# Shaping a minibinder against arginine kinase

The binder covers a patch of helices and adjoining loops on the phosphagen kinase N-terminal domain of arginine kinase from Anthopleura japonica. This surface mixes aromatic and aliphatic side chains with acidic ones.

Target sequence: KSKNAFPDPLNDPKCNPKSLVKKYLTPKVFESLKNKKTKLGITLWDCINSGVVNLDSGVGVYAGDEESYTLFGPLFDAIIEDYHS

The starting minibinder, 68 residues long: GPRKYDYVLIFDERTKTLAIFRKSDRRKVARVRASAADLLGFGYSEEEIFGFALASKEKVAEILRRLQ

Predicted structure:
């Protein structure tokens, strides 16, 4: 499946409706981040893969390396704000 | 009042490093060697360890005191 296309599984009816990656990885956020790559080669898809593959996930993102937290900040910040206080 | 979680913990198992960021501006404030077992011992779940975890200022101080 193309890594430049929005991840269709997040729109699947089986996807946890409370999934934070589903909630915050909007098409606008996806488009802004889809071509970025950390120095070590980590992409947005690497960070969301768990949540796309495991549709019952509650959060759905991993920071693939420490740079990915800052590089993909628009996604992580929104998720973290919702996740906690 | 309630504990403030002003820090984000990012663990990289490949390099065995724990990077600690201030949540408000994403500034890295520390990086230390760590293992997944260390983080389990601090009370974090596997999902937090391999995703992201949150910490108060006091928790960060405890982590740094024990791992540095």
């Amino acid at each position: 499946k193309s890594k430049n296309a929005f991840p269709d599984p997040l729109n699947d009816p089986k996807c946890n409706p409370k999934s934070l990656v589903k909630k915050y990885l909007t098409p606008k956020v996806f488009e802004s981040l889809k071509n970025k790559k950390t120095k070590l080669g980590i992409t947005l898809w690497d960070c969301i893969n768990s949540g796309v593959v495991n549709l019952d996930s509650g959060v759905g993102v991993y920071a693939g390396d420490e740079e990915s937290y800052t590089l993909f900040g628009p996604l992580f910040d929104a998720i973290i704000e919702d996740y906690h206080s | 009042g309630p504990r403030k979680y002003d820090y984000v913990l990012i663990f990289d198992e490949r390099t065995k490093t724990l990077a600690i960021f201030r949540k408000s501006d994403r500034r890295k404030v520390a990086r230390v060697r760590a293992s997944a077992a260390d983080l389990l011992g601090f009370g974090y779940s596997e999902e937090e360890i391999f995703g992201f975890a949150l910490a108060s200022k006091e928790k960060v101080a405890e982590i740094l005191r024990r791992l540095q």

Every structure and binding outcome here is computed, not measured. Each candidate mutates the incumbent, the best binder so far, and its mutations carry forward only if it takes the incumbent's place.

## 1. E13P

What happens when proline replaces a glutamate in a binder loop?

Result: Computed binding stays about level. Neither residue makes lasting contact with the target, which may be why losing the charge and stiffening the backbone matter little.

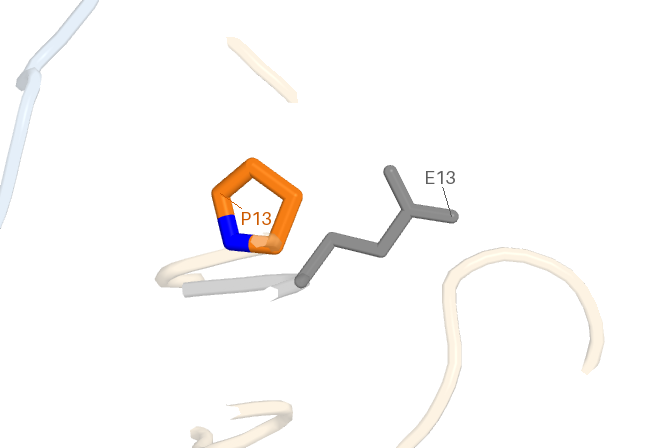
E13P, with the old side chain gray and the new one orange; target residues, blue in close-ups, are too distant to appear here. The close-ups each come from a single predicted structure, whose polar contacts are dashed; the text counts only contacts that most of the models share.

## 2. I10K+K23N

How does the binder fare with lysine in its first strand and asparagine in a loop?

Result: It is predicted to bind far more weakly, and no reliable placement on the target emerges. In the incumbent, I10 rests against target A63, E66 and Y69, while K23 touches target I80. Burying a charge in place of isoleucine is a plausible cause, though the two mutations are not tested separately.

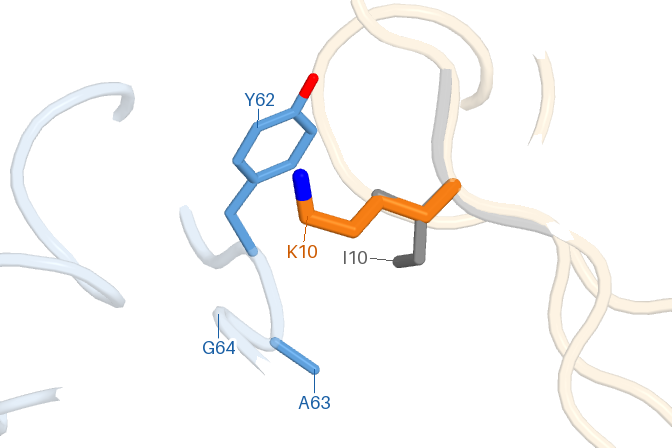
I10K near target Y62, A63 and G64, with the old binder superimposed on the new pose.

## 3. R14V

Does trading a loop arginine for valine make a difference?

Result: The modelled interface is about as good as before. Binder R14 hydrogen-bonds to the backbone of target G64, whereas valine finds no steady partner. That bond appears dispensable, or is offset by changes such as a new salt bridge from binder R3 to target E81.

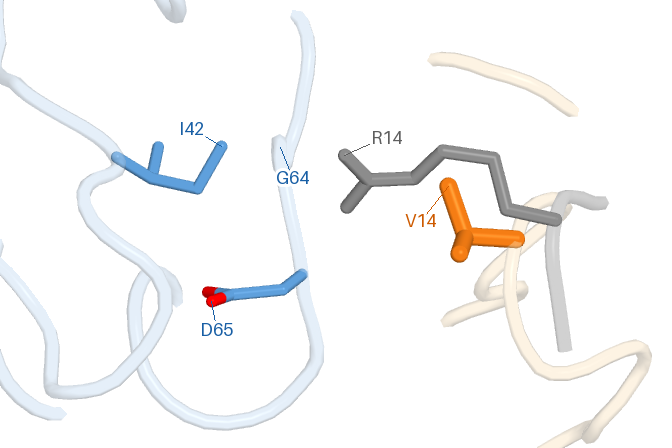
R14V beside target I42, G64 and D65.

## 4. F50I

What follows when isoleucine replaces phenylalanine in the binder's second helix?

Result: Predicted binding hardly moves. Both side chains lean on target Y62, suggesting that this contact does not require an aromatic ring from the binder.

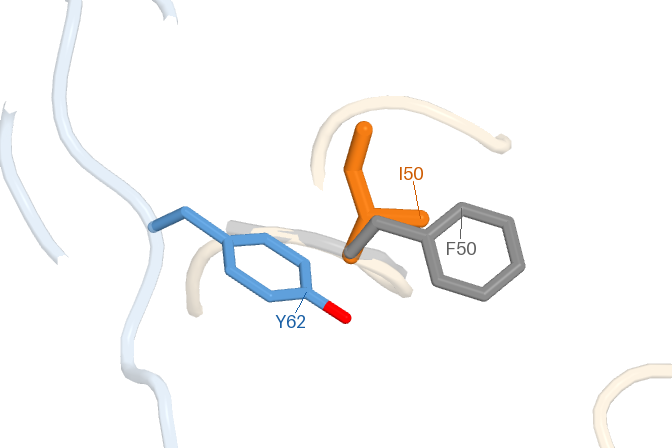
F50I next to target Y62.

## 5. K28R

How does arginine compare with lysine at this loop position?

Result: The two give similar computed binding. Each forms a salt bridge with target E66, so either positive group seems to suit this acidic spot.

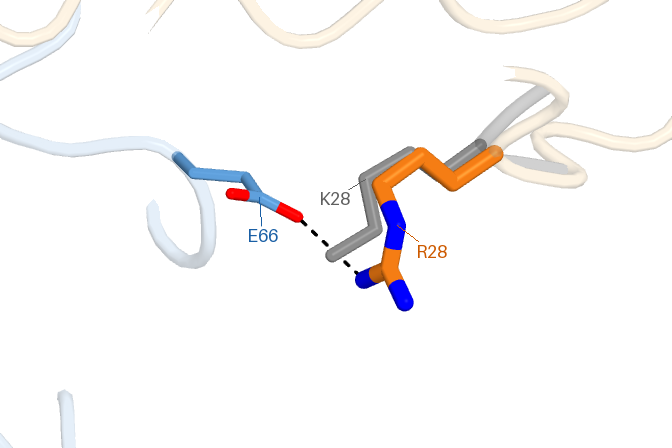
K28R with target E66.

## 6. F21Y

What does adding a hydroxyl to a ring on the binder's second strand do?

Result: The modelled interface holds steady. Tyrosine keeps phenylalanine's contacts with target E66 and Y69 and adds a hydrogen bond to E66, but no longer touches target T70. The new bond may only repay the cost of taking polar groups out of water.

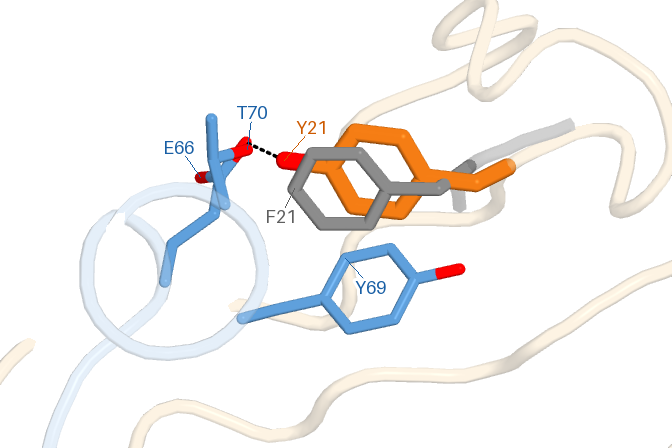
F21Y among target E66, Y69 and T70.

## 7. L54V

What if leucine in the binder's fourth strand shrinks to valine?

Result: Computed binding is essentially unchanged. Leucine reaches target I80, Y83 and H84, while valine reaches only H84. Binder Y5 picks up contacts with target I80 and E81, which may compensate.

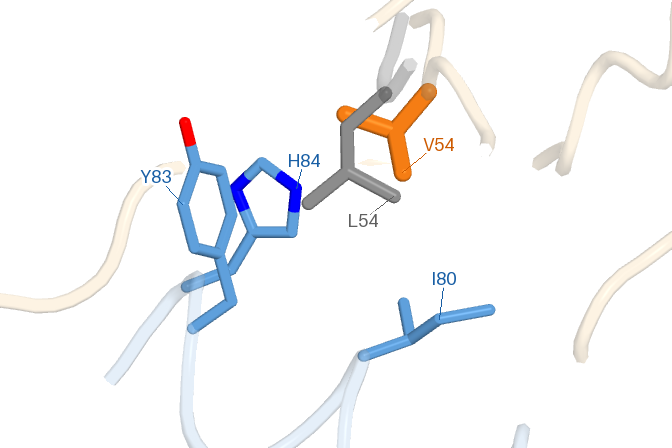
L54V alongside target I80, Y83 and H84.

## 8. D12T

How does threonine serve in place of aspartate on the first strand?

Result: The candidate is predicted to bind far more tightly and becomes the incumbent. Binder D12 only grazes target D65, whereas threonine settles against it and hydrogen-bonds to the backbone of target E66. Removing a negative charge beside two acidic residues probably relieves repulsion while keeping a group able to hydrogen-bond. Binder R14 and R26 also gain hydrogen bonds to the target backbone, at L40 and Y69 respectively.

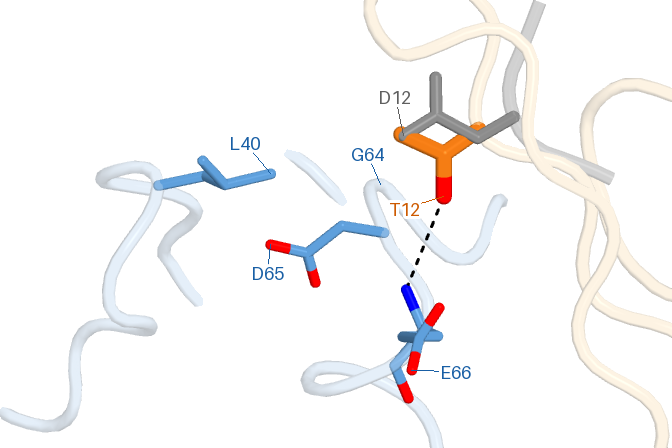
D12T with target L40, G64, D65 and E66.

## 9. K23L+S35T

What comes of placing leucine and threonine in the binder's loops?

Result: There is little change in computed binding. The incumbent's K23 merely brushes target Y69 and I80. Leucine makes a firmer hydrophobic contact with I80, but binder V8 loses its own contact with that residue, possibly an even trade. Neither serine nor threonine at binder position 35 steadily engages the target.

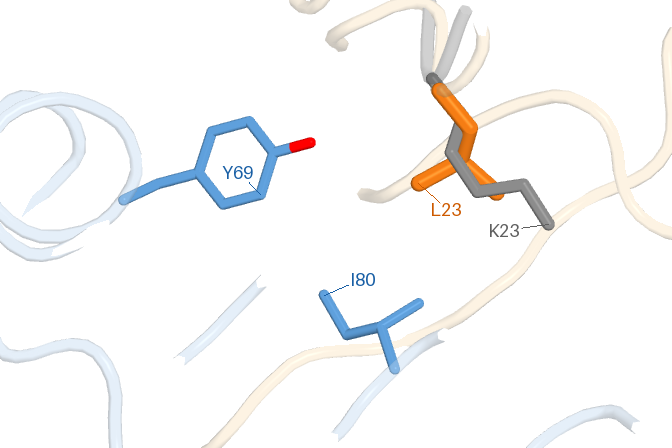
K23L near target Y69 and I80.

## 10. R26H+L54N

What is the effect of a loop histidine paired with asparagine in the fourth strand?

Result: The modelled interface deteriorates sharply. Binder R26 forms a salt bridge with target D77, touches target Y69 and T70, and hydrogen-bonds to the Y69 backbone. Histidine, shorter and mostly neutral, manages only contact with Y69 and a hydrogen bond to D77. Binder N54 hydrogen-bonds to target H84 but gives up leucine's contact with target Y83. Either mutation, or both, could be responsible.

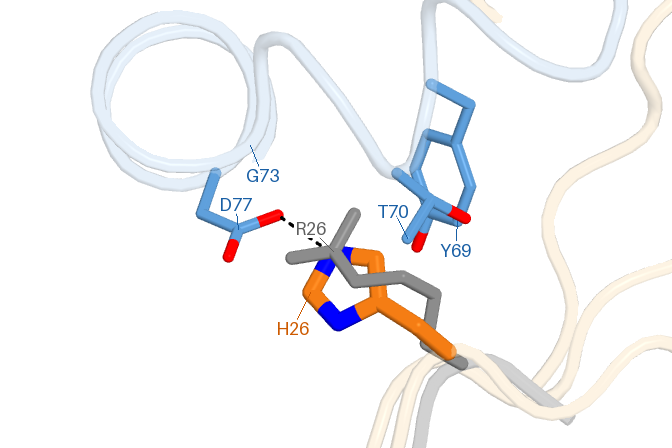
R26H facing target Y69, T70, G73 and D77.

## 11. R26K+F50K

How does the binder respond to lysine both in that loop and in the second helix?

Result: Computed binding goes up, and both mutations join D12T in the incumbent. Binder K26 preserves the salt bridge to target D77 and the hydrogen bond to the backbone of target Y69. Binder K50 lies against target Y62 as phenylalanine does, presumably using its hydrocarbon stem, and takes over from binder G51 a backbone hydrogen bond with target A63. Extra positive charge may suit this acidic surface, but neither mutation can be credited alone.

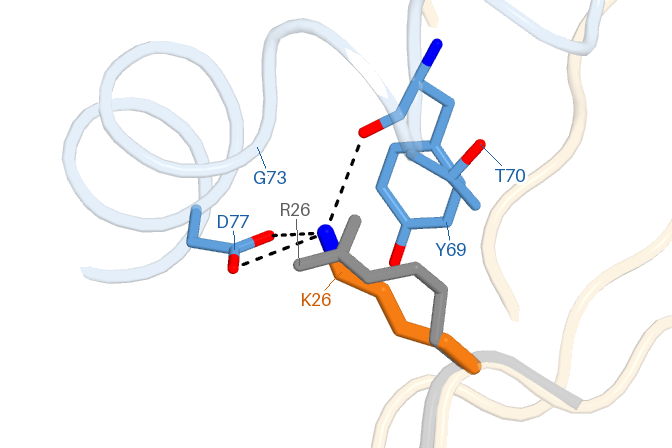
R26K with target Y69, T70, G73 and D77.

## 12. G51R

What happens when a glycine in the second helix becomes arginine?

Result: The modelled interface improves, making this candidate the incumbent. Glycine only skims target V61, Y62 and A63. Arginine stretches across target V59 and Y83 and hydrogen-bonds to Y83, while the backbone bond with target A63 returns from binder position 50 to 51. A long side chain with a polar tip apparently uses surface that glycine cannot reach.

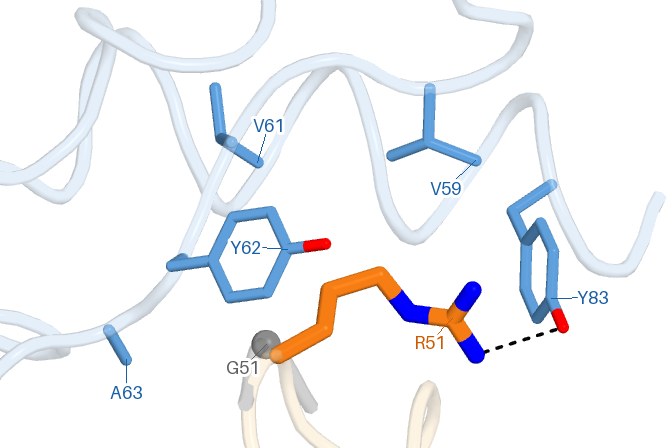
G51R amid target V59, V61, Y62, A63 and Y83.

## 13. R31N

Does it matter if arginine on the third strand becomes asparagine?

Result: Predicted binding remains much the same. A hydrogen bond to target E66 replaces the salt bridge with it. Binder K28 still pairs with that glutamate, which may make a second positive partner unnecessary.

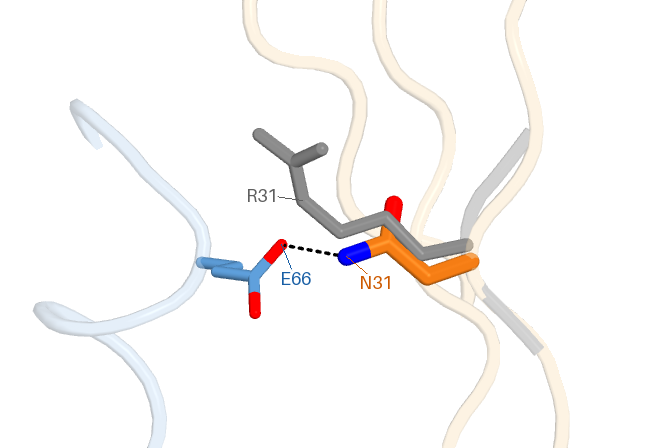
R31N beside target E66.

## 14. V8F

What does phenylalanine do in place of valine on the first strand?

Result: Computed binding goes down steeply, and the binder cannot be positioned with confidence. Binder V8 nestles against target Y69 and I80. A large ring may not fit there, although there are no dependable new contacts to confirm this.

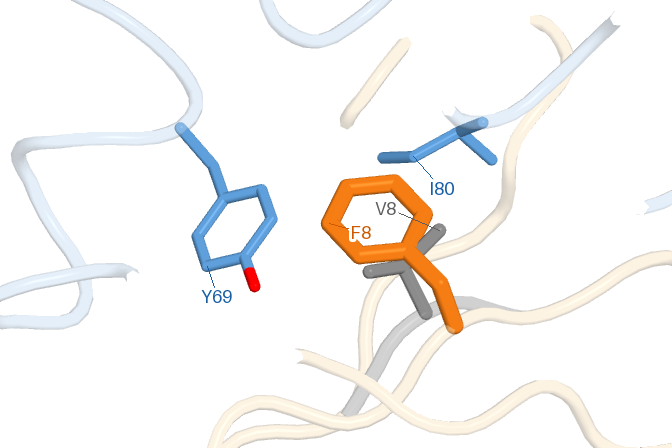
V8F with target Y69 and I80.

## 15. F21W+L54T

How do tryptophan on the second strand and threonine on the fourth fare together?

Result: The candidate is predicted to bind about as tightly as the incumbent. Tryptophan keeps the contacts with target E66 and Y69 and extends to target T70. Threonine loses target Y83 and hydrogen-bonds to target H84, as asparagine does in candidate 10. That hints that R26H drives the earlier loss, though tryptophan could be masking a cost here.

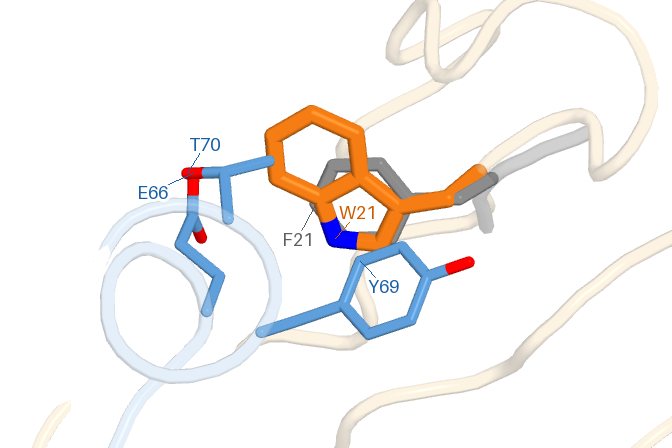
F21W near target E66, Y69 and T70.

## 16. K50M+R51M

What if methionines replace the neighbouring lysine and arginine in the second helix?

Result: This binder is predicted to bind more weakly. The methionines still cover target V59, Y62 and Y83 and bond through their backbones to target A63. However, arginine's hydrogen bond to Y83 disappears along with both positive charges, and binder F52 loses touch with target V59. Hydrophobic contact alone seems a poorer match, though each mutation's share is unknown.

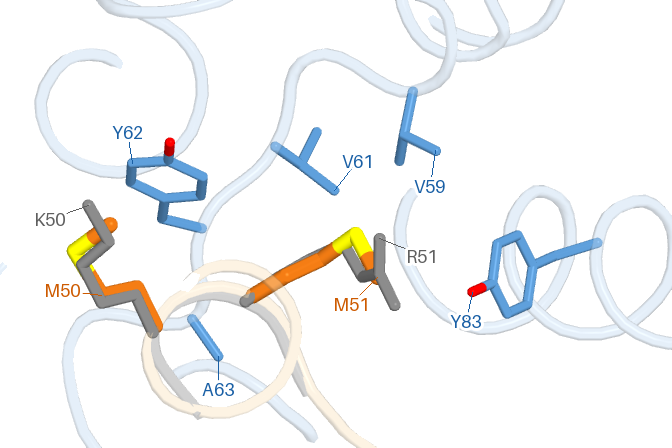
K50M+R51M with target V59, V61, Y62, A63 and Y83.

## What does this target want from a binder?

The best design overall is candidate 12, which carries D12T+R26K+F50K+G51R and is predicted to bind far more tightly than the start.

Its sequence: GPRKYDYVLIFTERTKTLAIFRKSDKRKVARVRASAADLLGFGYSEEEIKRFALASKEKVAEILRRLQ

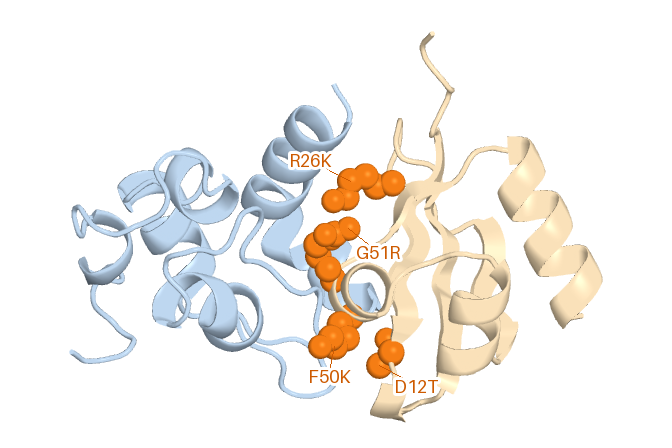
The whole final complex, with the target pale blue, the binder pale orange and the side chains changed from the start as orange spheres.

The predictions favor a hydrophobic centre. Binder V8 and I10 meet the surface around target Y69, and binder F52 contacts target V59, F76, I79, I80 and Y83, although no candidate tests it. Binder position 21 accepts phenylalanine or tyrosine, as well as tryptophan alongside L54T, and position 54 tolerates the smaller valine.

Around that centre, the predictions favor side chains that complement the target's acids: neutral threonine at binder position 12 beside target D65, lysine or arginine at 26 for target D77, and a positive partner for target E66, as at binder position 28. Arginine at binder position 51 adds both reach and a hydrogen bond to target Y83. Position 50 contacts target Y62 with every side chain tried, lysine being the one retained. The clearest single gains come from D12T and G51R.

The models argue against aspartate at binder position 12 and a bulky ring at 8. With less certainty, because the mutations come in pairs, they also disfavor lysine at 10, histidine at 26 and methionines at 50 and 51.